Q: The target is UPF0225 protein ABN611_35135, and the binder is a nanobody.

Target sequence: MPVPSSCPCGQGASYAACCQPLHLGKTTASTAEQLMRSRYTAFVMRDAAYLRRTWSVTTRPAALDFHFPDREWTGLEILDTTGGSPFHSEGTVEFRAHYTTNGRPGAQHENSTFTREAGEWVYVAAL

Starting design: DVQLVESGGGLVQAGGSLRLSCAASGFTFSSYGMYWGRQAPGKGREWVSFIRYDGSYKAYASSVKGRFTISRDNAKNTLYLQMNNLKPEDTALYYCAKQDLLGPDIEGSWGQGTQVTVSS

Predicted structure:
């Protein structure tokens, strides 16, 4: 997988300066939004290990696979957040993840919930 | 290809019960959590319930908590929703969804759903 010149999460920085340190375990997400952006990037990069370790143990699936080989992710749009600051223990992030499938545009819209496990932000479930 | 087929809807009087089923194929059902959602006419989509892949964790929207029970039978690749004490506001098209890496795979799992209509 080639490393994109800008991070897929859409904050304008390179992957190396944005999500890659989180994927490599050099730092952890300080907010639920940062976690969401890093997980979106991991999904684009097919980083199953990062997705698994940032998923709540209560909701994590037994297996992770990437069902959509023809889907090309084209951007992430953050629509709203509640909580999720460095001082919160819970938060939500509403987003739209854009893609194309064989040139046809699509989007996945979700309001995701996040909590802390052992002090670290993790994804719990969609609302 | 993921296929989810909902059934068990129908017309029922307020206070009544229905049991919905969702037959799953095209993926390892026992490896993924599952959702029920619903969409009433003229309203947006509403999540209803979630169940972990092994059934050890269940969650419900506040509007249905105490009345609806999600369950699964991994040997039969089937998801269920037991709906008790039904109210007219439960009238909706009910659909199931497979847990995806970003959440439920709603965009890739649009099926017919099963209509539930609760008369007063």

How does this design sit on the target?

A: All structures and binding effects here are computed, so experiments might show something different. Numbering runs sequentially along each chain, not by an antibody scheme. The binder's CDR1 and CDR2 loops lie along the target loop from Val57 to Ala63. CDR3 reaches the target's Phe43, Trp55 and Trp73, while binder Tyr35 and Trp47 meet the end of the target chain, Ala126 and Leu127.

Q: The first trial is G103Q in CDR3, where Gly103 hydrogen-bonds through its backbone to target Glu110. What happens?

A: Predicted binding is much weaker, and the variant cannot be placed reliably on the target. Glycine needs little room and adopts backbone angles that other residues resist, so the loop may depend on either property.

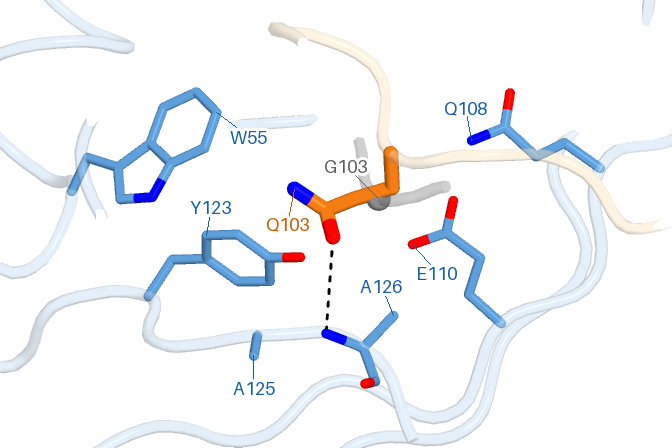
The G103Q site, with the old residue in gray, the new one in orange and target residues, including Gln108, Glu110 and Tyr123, in blue. In every panel, a dashed line is a polar contact in that particular model; the text counts only contacts that most of the models share.

Q: Binder Tyr35, in CDR1, hydrogen-bonds to the backbone of target Ala126. How does Y35M fare?

A: It is computed to be unfavorable. No dependable pose emerges, but methionine lacks the hydroxyl that makes this bond, a plausible cause.

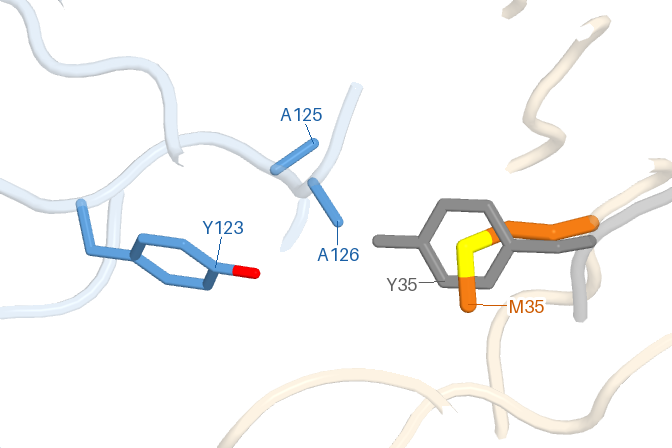
Y35M beside target Tyr123, Ala125 and Ala126.

Q: In CDR2, Phe50 rests against target Thr59, and Tyr53 against target Pro61 and Ala62. What about F50L with Y53L?

A: The pair makes a far poorer predicted binder, with no trustworthy placement. Flat rings may cover this target loop better than branched leucines do, though the loss cannot be assigned to either substitution alone.

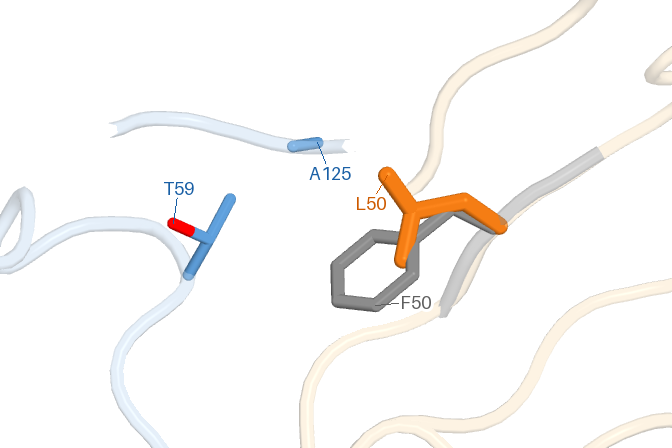
F50L near target Thr59 and Ala125, with the variant laid onto the earlier design's pose.

Q: Also in CDR2, Arg52 hydrogen-bonds to the backbone of target Val57 and touches target Thr58. What does R52K do?

A: It is predicted to boost binding, and this variant becomes the current lead. Lysine keeps the positive charge and both contacts, while binder Leu101 gains contact with target Trp55. Perhaps the slimmer side chain lets the binder settle differently, but the local contacts do not explain the gain.

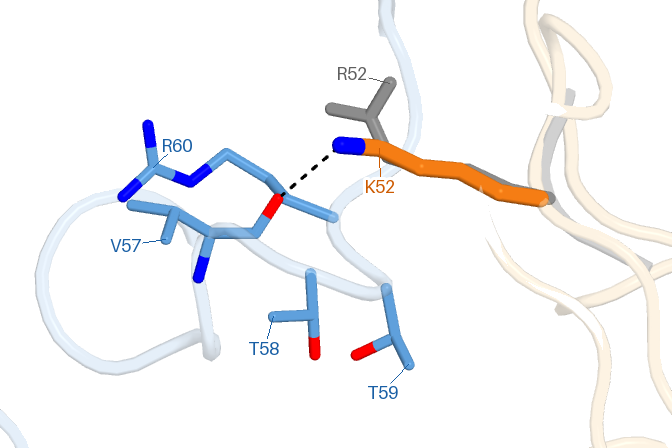
R52K with target Val57, Thr58, Thr59 and Arg60.

Q: Suppose the current lead takes Y32N and F50L. Tyr32 in CDR1 lies against target Pro61 and Ala63, and binder Phe50 against target Thr59.

A: The modelled interface deteriorates sharply, leaving the pose uncertain. Again two rings are removed from along the same target loop, which suggests that aromatic coverage matters. F50L is common to both trials, but neither isolates it.

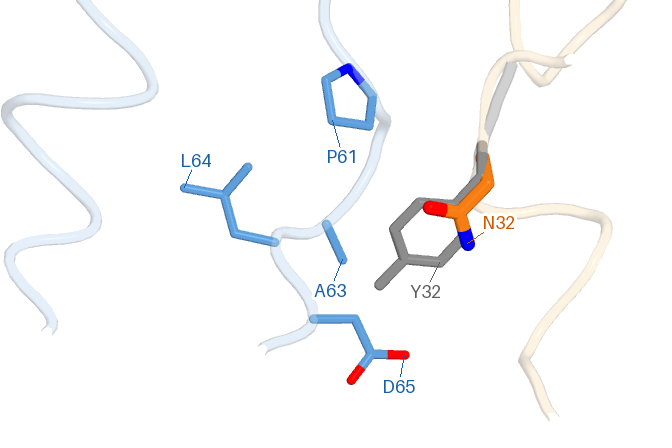
Y32N near target Pro61, Ala63, Leu64 and Asp65.

Q: Gln99 in CDR3 contacts target Trp55 and Pro61 and hydrogen-bonds to the backbone of target Thr59. What is the effect of Q99Y?

A: It is predicted to diminish binding greatly, and there is no reliable pose to inspect. A bulky, rigid tyrosine probably cannot fit where the flexible glutamine offers its amide to the target backbone.

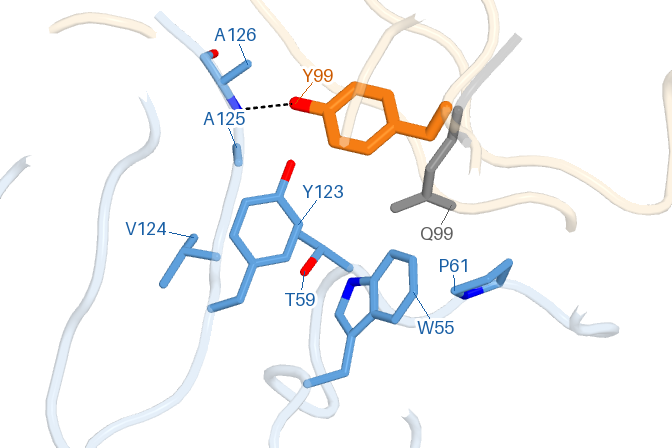
Q99Y among target Trp55, Thr59, Pro61 and Tyr123.

Q: And Q99L with L101T? Binder Gln99 has those same contacts, and Leu101, also in CDR3, sits among target Phe43, Leu51, Trp55, Leu64 and Phe66.

A: Predicted binding is far weaker, with no settled placement. Leucine at 99 cannot make a side-chain hydrogen bond, and threonine at 101 is small and polar for such a hydrophobic cluster. Either or both could be responsible.

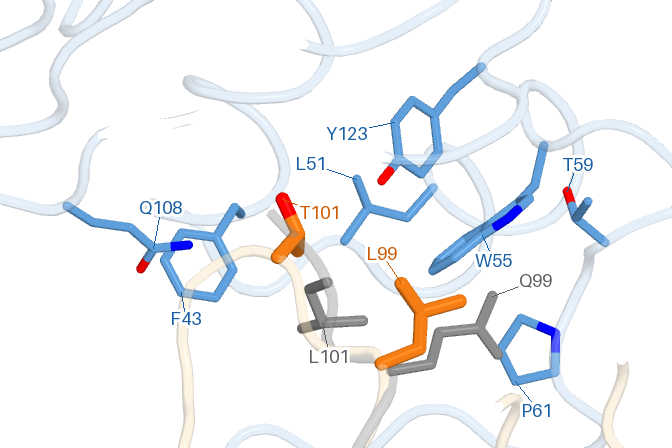
Q99L and L101T near target Phe43, Leu51, Trp55 and Thr59, with the variant superimposed on the earlier design's pose.

Q: Ser31 in CDR1 shares a backbone-to-backbone hydrogen bond with target Ala62. How does S31N turn out?

A: The modelled interface improves, so S31N joins R52K in the current lead. Asn31 keeps the bond and also lies against target Ala62 and Ala63. Neighboring binder Tyr32 trades its contact with target Ala63 for a hydrogen bond to target Asp65. The longer side chain likely helps by covering more of the loop.

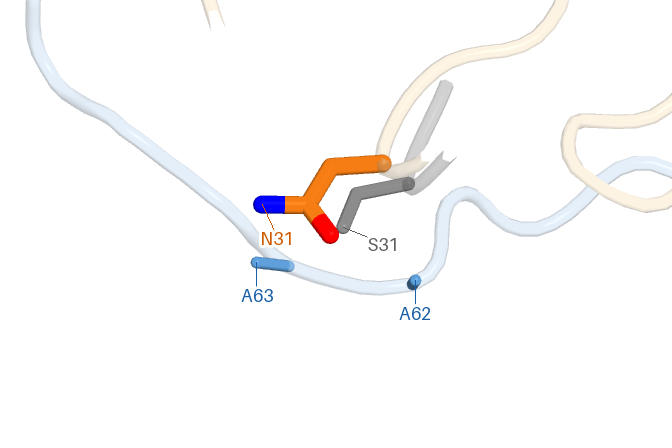
S31N next to target Ala62 and Ala63.

Q: Next come S30M in CDR1 and D100G in CDR3. Ser30 only grazes target Ala62, and Asp100 has marginal contact with target Trp55 and Phe68. What follows?

A: The result is a much better predicted binder, and both substitutions pass into the current lead. Met30 makes no consistent target contact, and Gly100 just brushes target Trp55. The gains appear elsewhere. In the binder framework, Arg45 hydrogen-bonds to the backbone of target His109, and Trp47 to target Glu110. The backbone of binder Pro104 bonds to target Gln108, although binder Tyr32 loses its bond to target Asp65.

Removing a charge and adding flexibility at 100 may let the binder settle against the target's strand, but the two substitutions are not tested separately.

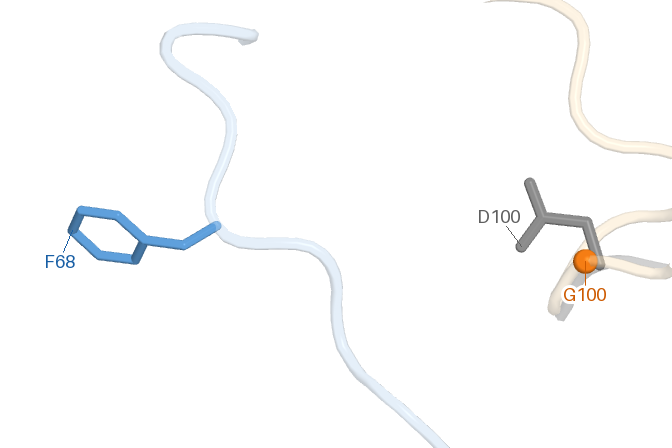
D100G shown with target Phe68.

Q: Besides that backbone bond to target Gln108, Pro104 in CDR3 leans on target Ala126. What about P104N?

A: It is computed to be strongly unfavorable. Asn104 still touches Ala126, but its backbone bonds to target Glu110 instead. Binder Arg45 loses its bond to target His109 and a salt bridge with Glu110, and binder Trp47 loses its Glu110 bond too. New contacts from binder Tyr32 and Leu101 do not compensate. Proline's rigid ring probably holds CDR3 in a shape that leaves Glu110 available to the framework.

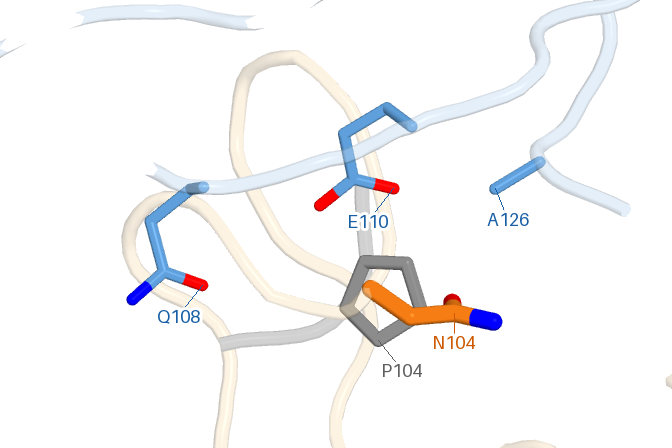
P104N with target Gln108, Glu110 and Ala126.

Q: How do F50Q and I106Q do together? Binder Phe50 covers target Thr59, and Ile106 in CDR3 rests against target Tyr99 and Gln108.

A: Predicted binding is weaker. Gln50 only skims target Thr59 and Ala125, and Gln106 has no lasting contact. Binder Arg45 loses its links to target His109 and Glu110, and binder Tyr35 its packing against target Ala126. Polar glutamines seem to be poor replacements for these hydrophobic surfaces, though each one's share is unknown.

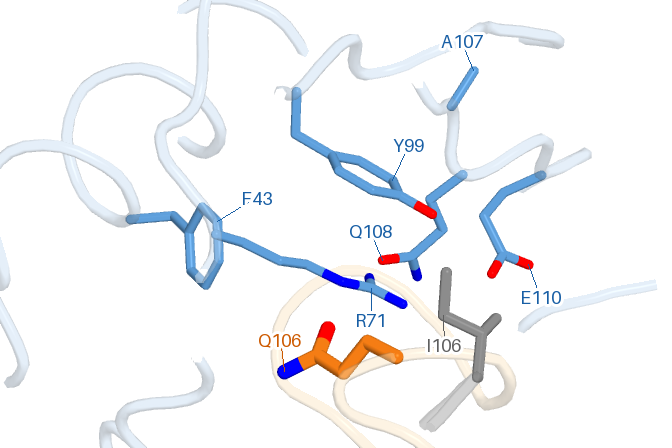
I106Q near target Arg71, Tyr99 and Gln108.

Q: Binder Tyr32 now contacts target Ala63 and Asp65, while binder Tyr35 bonds to the backbone of target Ala126 and lies against it and Leu127. What do Y32F and Y35A give?

A: They give a poorer predicted binder. Phe32 keeps only Asp65, and Ala35 has no stable contact. Binder Arg45 and Trp47 lose their bonds to the target strand, while binder Leu101 and Leu102 gain contacts around target Arg39. Losing Tyr35's reach is a plausible cause, but Y32F may contribute.

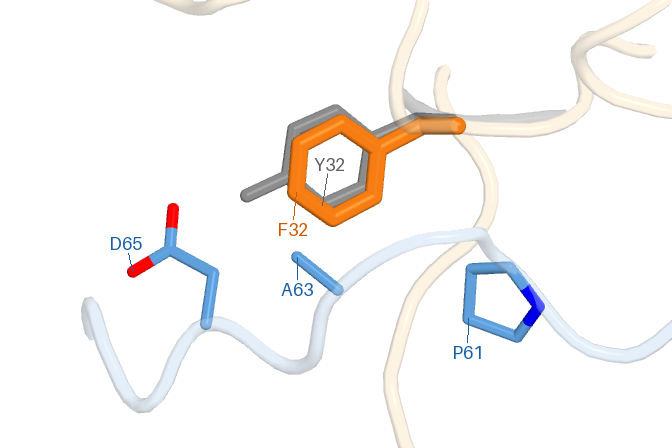
Y32F beside target Pro61, Ala63 and Asp65.

Q: What about Y35M alone on the current lead, where Tyr35 meets both target Ala126 and Leu127?

A: It is predicted to diminish binding, as in the starting design. Met35 finds no steady partner, and the same Arg45 and Trp47 bonds disappear, despite gains at binder Tyr32, Leu101 and Leu102. Hydrophobic bulk alone seems insufficient here, since the ring and its hydroxyl probably hold the target's tail together.

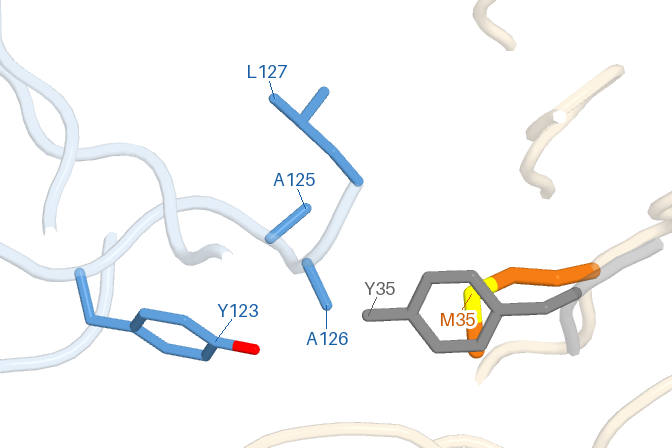
Y35M with target Tyr123, Ala125, Ala126 and Leu127.

Q: In the current lead, Gly103 makes only glancing contact with target Gln108, Tyr123 and Ala126. How does G103K fare?

A: The modelled interface deteriorates markedly. Lys103 touches target Glu110 and Ala126 and bonds to Glu110 through its backbone. However, binder Tyr35 loses its hold on Ala126, and binder Arg45 its bond to target His109. Together with G103Q, this suggests that a long side chain here displaces its neighbors, even when it makes contacts of its own.

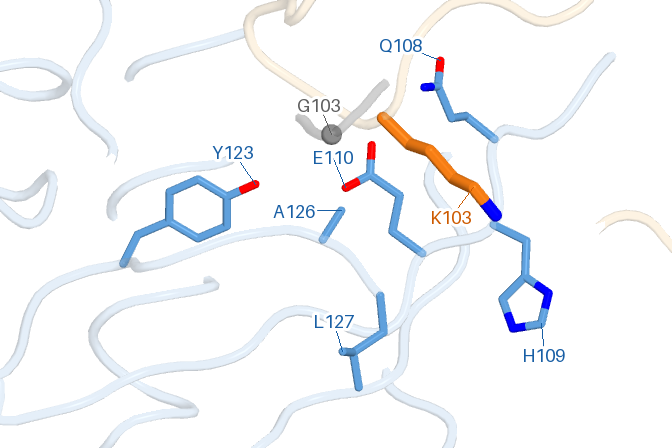
G103K among target Gln108, His109, Glu110 and Ala126.

Q: Tyr57 in CDR2 lies on target Thr58 and Thr59, and Leu102 in CDR3 against target Phe43 and Trp73. What happens with Y57R and L102A?

A: The pair is computed to be highly unfavorable. Arg57 retains only Thr58, and Ala102 touches target Tyr123 instead of Phe43 and Trp73. CDR3 gains backbone hydrogen bonds, but binder Tyr35 loses target Ala126 and binder Arg45 loses target His109. Reduced hydrophobic packing at either substituted site could underlie the loss.

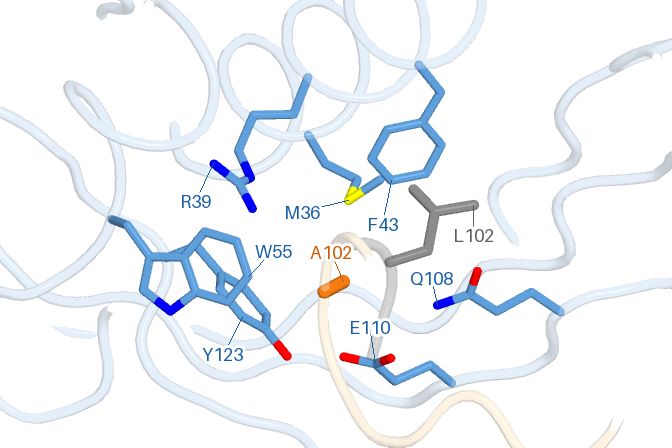
L102A near target Met36, Arg39, Phe43 and Tyr123.

Q: Which design is best overall?

A: The one carrying S30M, S31N, R52K and D100G, whose predicted binding is much stronger than the starting design's. Its interface is modelled with confidence.

Final design: DVQLVESGGGLVQAGGSLRLSCAASGFTFMNYGMYWGRQAPGKGREWVSFIKYDGSYKAYASSVKGRFTISRDNAKNTLYLQMNNLKPEDTALYYCAKQGLLGPDIEGSWGQGTQVTVSS

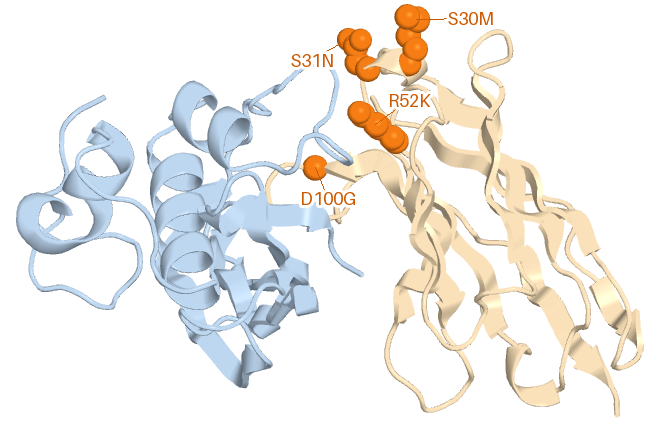
The whole final complex, with the target in pale blue, the binder in pale orange and the side chains that differ from the start as orange spheres.

Q: What does this target want from a binder?

A: Along the target loop from Val57 to Asp65, the predictions favor binder Asn31, Lys52 and Gln99, which all hydrogen-bond to its backbone. They also favor aromatic rings at binder positions 32, 50, 53 and 57, and hydrophobic Leu101, Leu102 and Ile106 against the target's aromatics, though that evidence comes from paired substitutions. Binder Tyr35 suits the target's tail.

In CDR3, they favor Gly103 and Pro104, plus Gly100 as tested alongside Met30. That combination appears to let binder Arg45 and Trp47 reach the target strand at His109 and Glu110. Binder Glu107 also forms a salt bridge with target Arg71, though no trial tests it.

The predictions argue against long side chains at 103, tyrosine at 99, and making the hydrophobic contacts smaller or more polar. They also discourage gaining new contacts at the expense of those made by binder Tyr35 and Arg45.